Engineer: The target is a DUF3224 domain-containing protein from Hyphomicrobiales: MTLYRYHLEFDGKVSPQDDMGEQMGIEAEAKVGPGFDAAIGAEGTTAKFACLVMNDMDGSFTLQGEVTLAGGTLAVSTYRPSSLEESPDTTIQHGTAECRIDSGTGSFSGASGIVTFNFTVDEDARFTDLQTGLIFIG

The starting nanobody, numbered sequentially along its chain, is: QVQLQESGGGLVQAGGSLRLSCAGSGRTDGIVVWAWFRQAPGKEREFVSSIIKYPRSEVYRDSVKGRFTIARDNAANAVYLQMNSLKPEDTAVYYCAALDLREKRLYWGQGTQVTVSS

Analyst: Every structure and outcome here comes from comparing computed models of the interface, and none is measured.

Engineer: The first round changes the binder with V33→R, K53→R, Y54→F and L101→V. What happens?

Analyst: Predicted binding is greatly reduced. Binder position 33 trades nonpolar contact with target M20 for backbone hydrogen bonds, and 101 shifts from target G59 to L84. Positions 53 and 54 both let go of target E86 while gaining other partners. This round alone cannot assign blame.

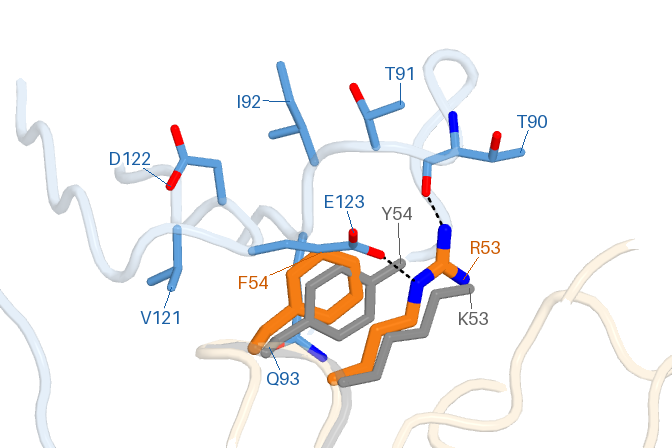
Y54→F and K53→R near target T90–Q93 and E123, with old side chains gray, new ones orange and target residues blue. Dashes in these pictures mark polar contacts in a single prediction; some don't hold up in repeat predictions, and the text doesn't count them.

Engineer: What about I52→S alone, in CDR2?

Analyst: It comes out behind the starting sequence in the prediction. Isoleucine rests against target P16, whereas serine makes no lasting contact, probably being too short and polar.

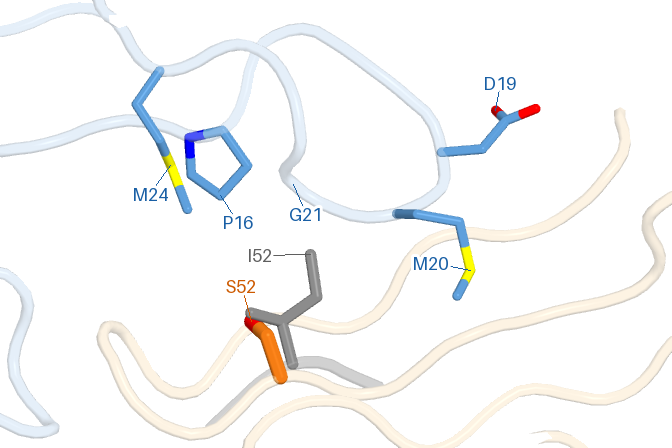
I52→S beside target P16, M20 and M24.

Engineer: And just K53→R with Y54→F?

Analyst: Predicted binding is improved, and this becomes the parent sequence. Binder R53 hydrogen-bonds to the target's T90 backbone and switches its salt bridge from E86 to E123. F54 loses tyrosine's hydrogen bonds but stays against target T91–Q93 and E123, adding D122. The first round's loss therefore points to V33→R, L101→V or both.

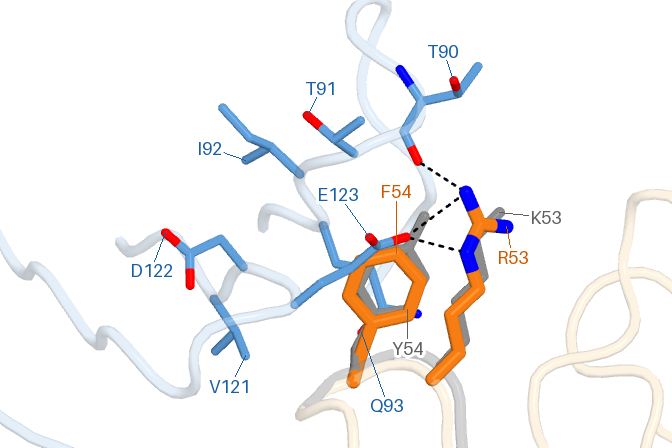
Y54→F and K53→R with target T90–Q93 and V121–E123.

Engineer: Next come D29→S, I52→M, S57→Y and L99→F.

Analyst: They come out ahead in the prediction and all enter the parent sequence. Flexible M52 reaches target G21 as well as P16 and M20. Binder Y57 and F99 put rings against target P16 and M57, where smaller side chains sat, and S29 removes a negative charge near target E86. Any of these might contribute.

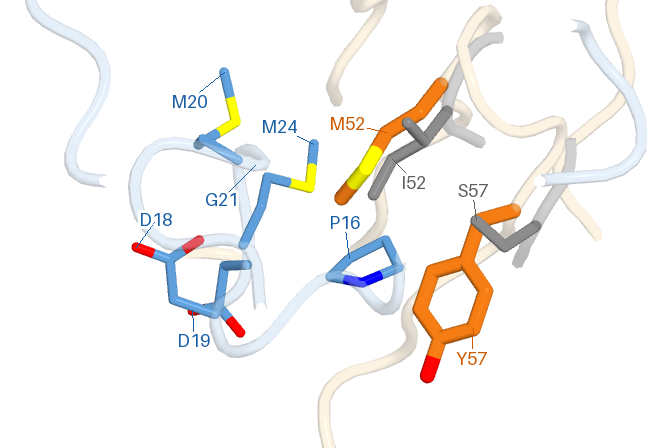
I52→M and S57→Y near target P16, M20 and G21.

Engineer: How do V33→R, R53→K, F54→Y and F99→L fare?

Analyst: They fall far behind in the prediction. Binder K53 lacks the salt bridge to target E123, R33 again bonds to target backbone, and M52 loses target M20. Arginine may disturb the nonpolar surroundings of M20, though the three reversions cloud that reading.

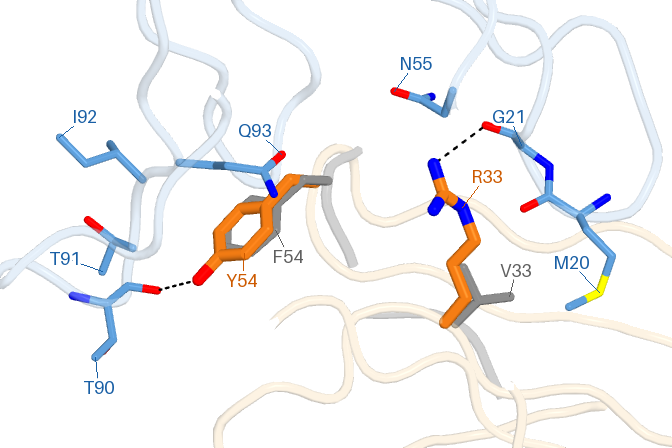
F54→Y and V33→R with target M20, G21 and T90–Q93.

Engineer: What of F54→I, P55→S, Y57→F and L101→I?

Analyst: Predicted binding is sharply reduced, and the binder cannot be placed reliably. The parent sequence's F54 and P55 cover much target surface, including Q93, V121, P16 and A125, so losing those rings may matter.

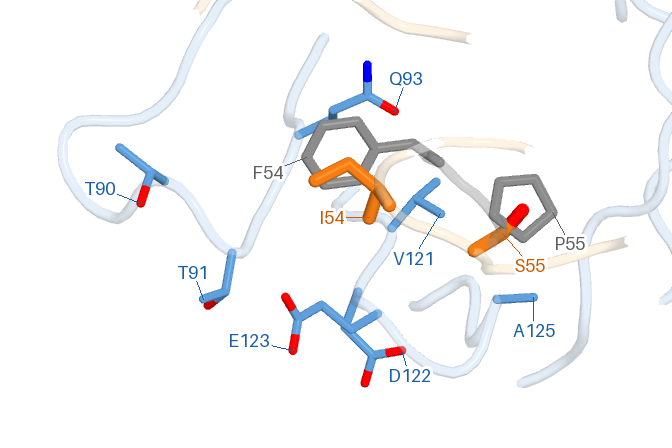
F54→I and P55→S near target Q93, V121 and A125.

Engineer: Suppose the changes are R53→L and F54→S.

Analyst: That pair comes out far behind in the prediction. Leucine cannot keep arginine's bonds to target T90 and E123. Serine hydrogen-bonds to target Q93 but leaves the rest of phenylalanine's patch, apparently a poor exchange.

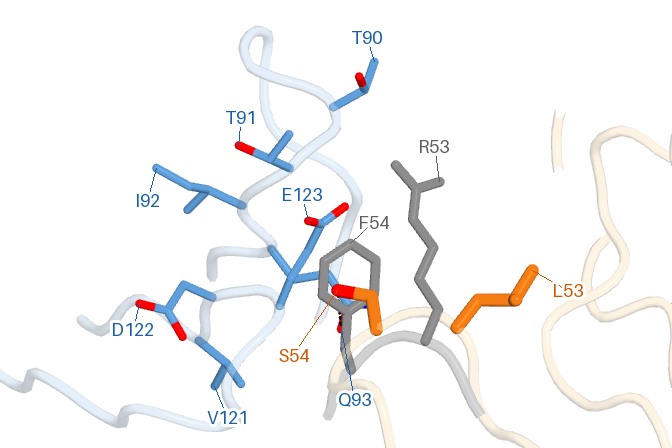
F54→S and R53→L with target T90–Q93 and V121–E123.

Engineer: And M52→F with L101→Y?

Analyst: There is a large reduction in predicted binding. Binder F52 adds contact with target D19 and M24, while Y101 keeps target L84 but loses Q93. Touching more residues need not mean fitting better, and either rigid ring might crowd its site.

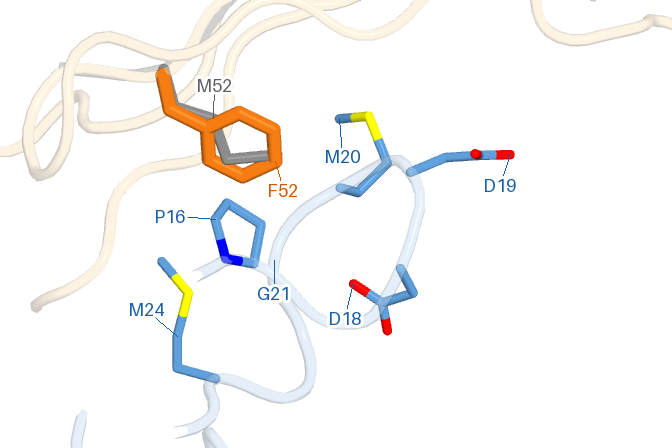
M52→F among target P16, D19, M20 and M24.

Engineer: What does R102→H do in CDR3?

Analyst: Predicted binding is essentially unchanged, so the parent sequence stays. Histidine only grazes target E86, where arginine forms a salt bridge, suggesting that this bridge is dispensable.

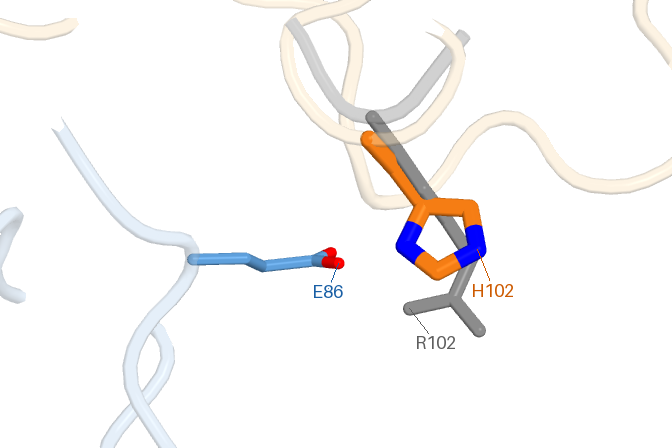
R102→H beside target E86.

Engineer: How about V59→L with R102→Y?

Analyst: The prediction puts it far behind. Binder position 59 still meets target D19, and Y102 lies against target E85 and E86 without the bridge. Since histidine is tolerated, added bulk at either site seems a likelier cause than lost charge. Elsewhere, binder M52, R53 and L101 each lose some contact.

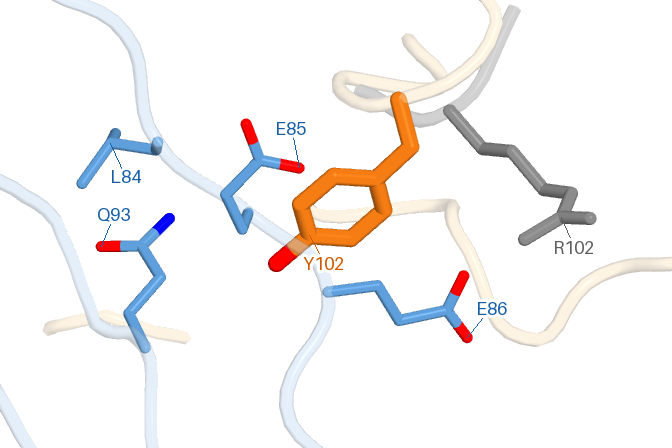
R102→Y near target L84, E85, E86 and Q93.

Engineer: Then G30→S, in CDR1?

Analyst: It improves predicted binding and joins the parent sequence. Serine, like glycine, only brushes target E86, so its own contacts don't explain this. Binder R27 gains a salt bridge to E86 and K104 a hydrogen bond to the target's L84 backbone, although L106 leaves target M57. The effect may be indirect, through loop shape.

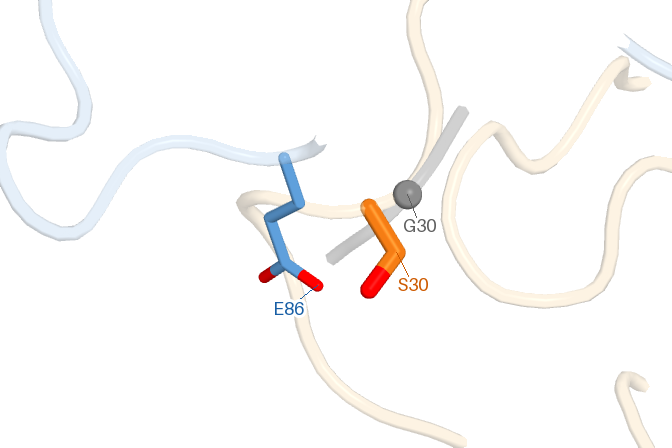
G30→S beside target E86.

Engineer: What follows from S29→D, F54→Y, R56→G and F99→L?

Analyst: Predicted binding drops steeply, with no dependable arrangement of the complex. Glycine removes the side chain that bridges to target E123 and D124, a plausible cost that cannot be separated from the other changes.

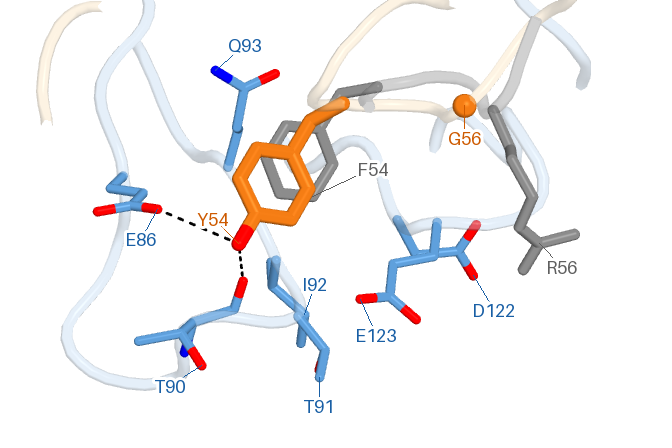
F54→Y and R56→G with target T90–Q93, D122 and E123.

Engineer: And V32→I, V33→R, F99→L and L101→S?

Analyst: This lands far behind in the prediction, and the binder's placement is uncertain. The parent sequence sets V33 against target M20, F99 against M57 and D58, and L101 against L84, E85 and Q93. Altering all these nonpolar side chains together may remove too much support.

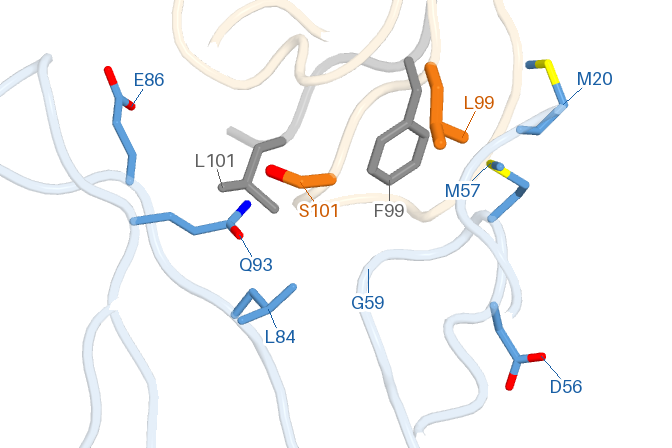
L101→S and F99→L, with the variant laid onto the earlier design's pose, near target M57, L84 and Q93.

Engineer: What about S29→D with R53→K?

Analyst: They come out about level in the prediction and are not kept. Binder K53 retains the hydrogen bond to target T90 and touches E123 without a salt bridge. Binder positions 29 and 27 lose their bonds to target E86, so those bonds and R53's bridge appear nonessential here.

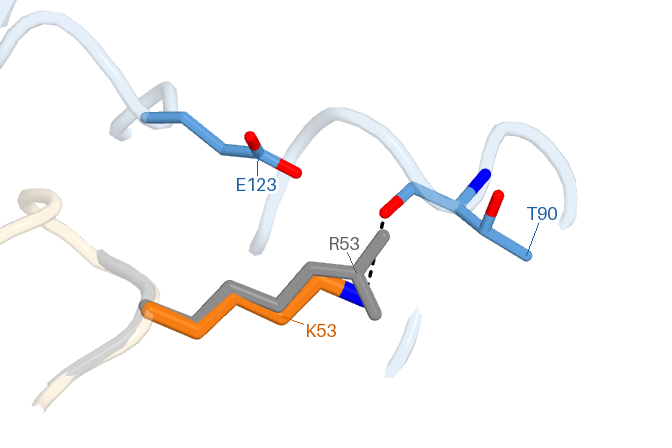
R53→K with target T90 and E123.

Engineer: Now take M52→F, P55→R, K104→Y and R105→W.

Analyst: Predicted binding is strongly reduced, and no trustworthy docking emerges. All four add bulk, including where compact P55 nestles against target P16, M24 and A125. Crowding is possible, but there are no new contacts to confirm it.

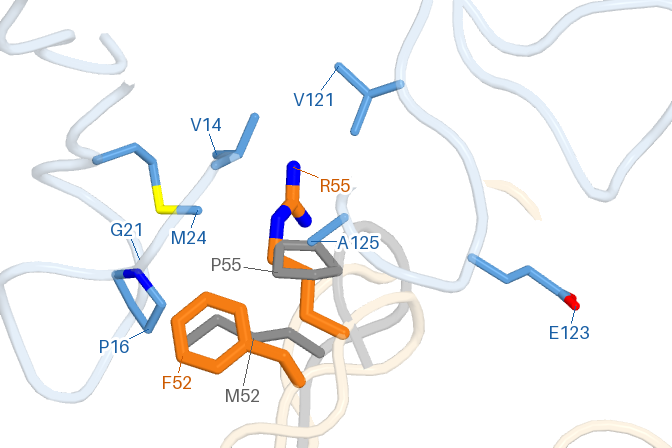
P55→R and M52→F near target P16, M24 and A125.

Engineer: How does Y57→G do alone?

Analyst: It comes out far behind in the prediction. The contact with target P16 disappears, and binder R53 sits less closely against target E123. The ring probably both covers P16 and steadies CDR2, which glycine would loosen.

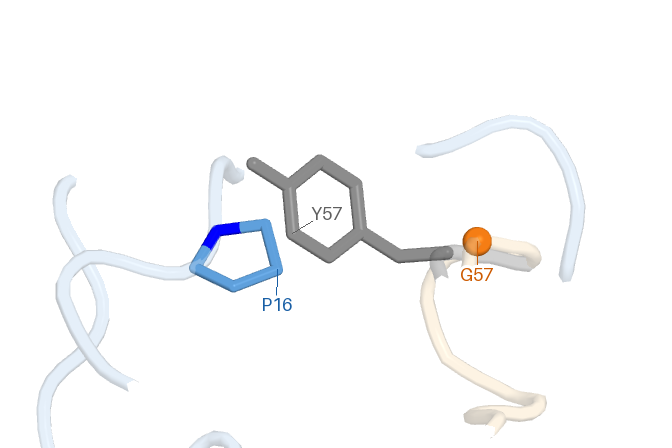
Y57→G beside target P16.

Engineer: And V33→P, F54→H, R56→Y and V59→W?

Analyst: Predicted binding is much reduced, leaving no reliable model of the complex. The changes affect the binder's partners for target M20, T91–Q93, E123 and D19 at once, so the cause stays unresolved.

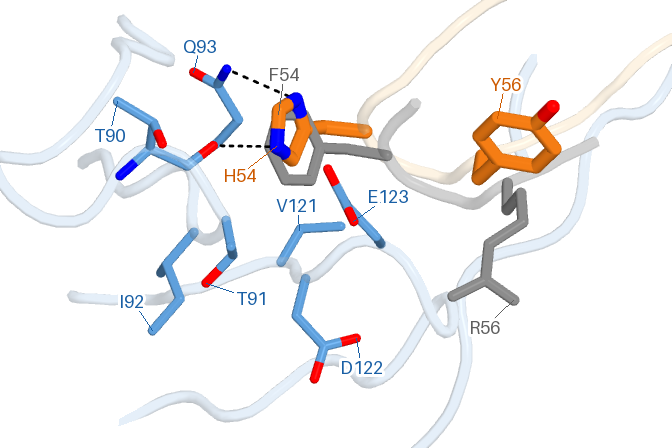
F54→H and R56→Y with target T90–Q93 and V121–E123.

Engineer: Which design is best overall?

Analyst: The one carrying D29→S, G30→S, I52→M, K53→R, Y54→F, S57→Y and L99→F. It comes out far ahead of the start in the prediction, with a confidently modelled interface: QVQLQESGGGLVQAGGSLRLSCAGSGRTSSIVVWAWFRQAPGKEREFVSSIMRFPRYEVYRDSVKGRFTIARDNAANAVYLQMNSLKPEDTAVYYCAAFDLREKRLYWGQGTQVTVSS

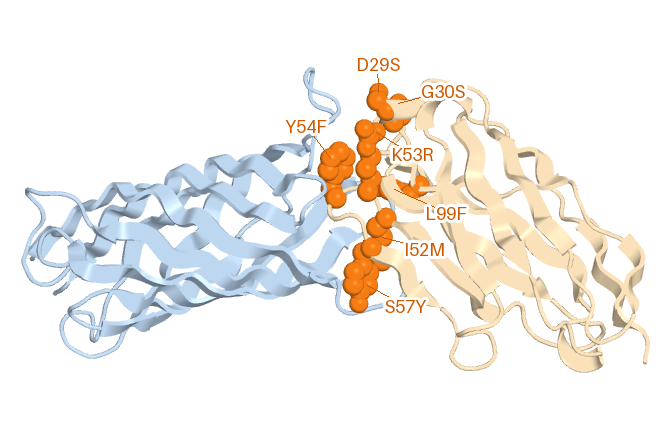
The final complex, with the target pale blue, the binder pale orange and side chains that differ from the start as orange spheres.

Engineer: So what does this target want from a binder?

Analyst: The predictions favor fitted nonpolar surfaces, led by CDR2. Binder V33, A35, F37 and M52 surround target M20, while M52, P55 and Y57 cover target P16. That suggests a small hydrophobe at 33, a flexible one at 52, compact proline at 55 and a ring at 57. Aromatic F54 spans target T91–Q93 and V121–E123, and hydrophobic F99 and L101 meet target M57 and L84. Most of these preferences rest on grouped changes.

Basic side chains at binder 53 and 56 suit the target's acidic E123 and D124, whereas individual salt bridges to target E86 seem optional. Serine is favored over glycine at 30. The predictions argue against shrinking 52 to serine or 57 to glycine and, less certainly, against arginine at 33, phenylalanine at 52, or losing the ring at 54 or the arginine at 56.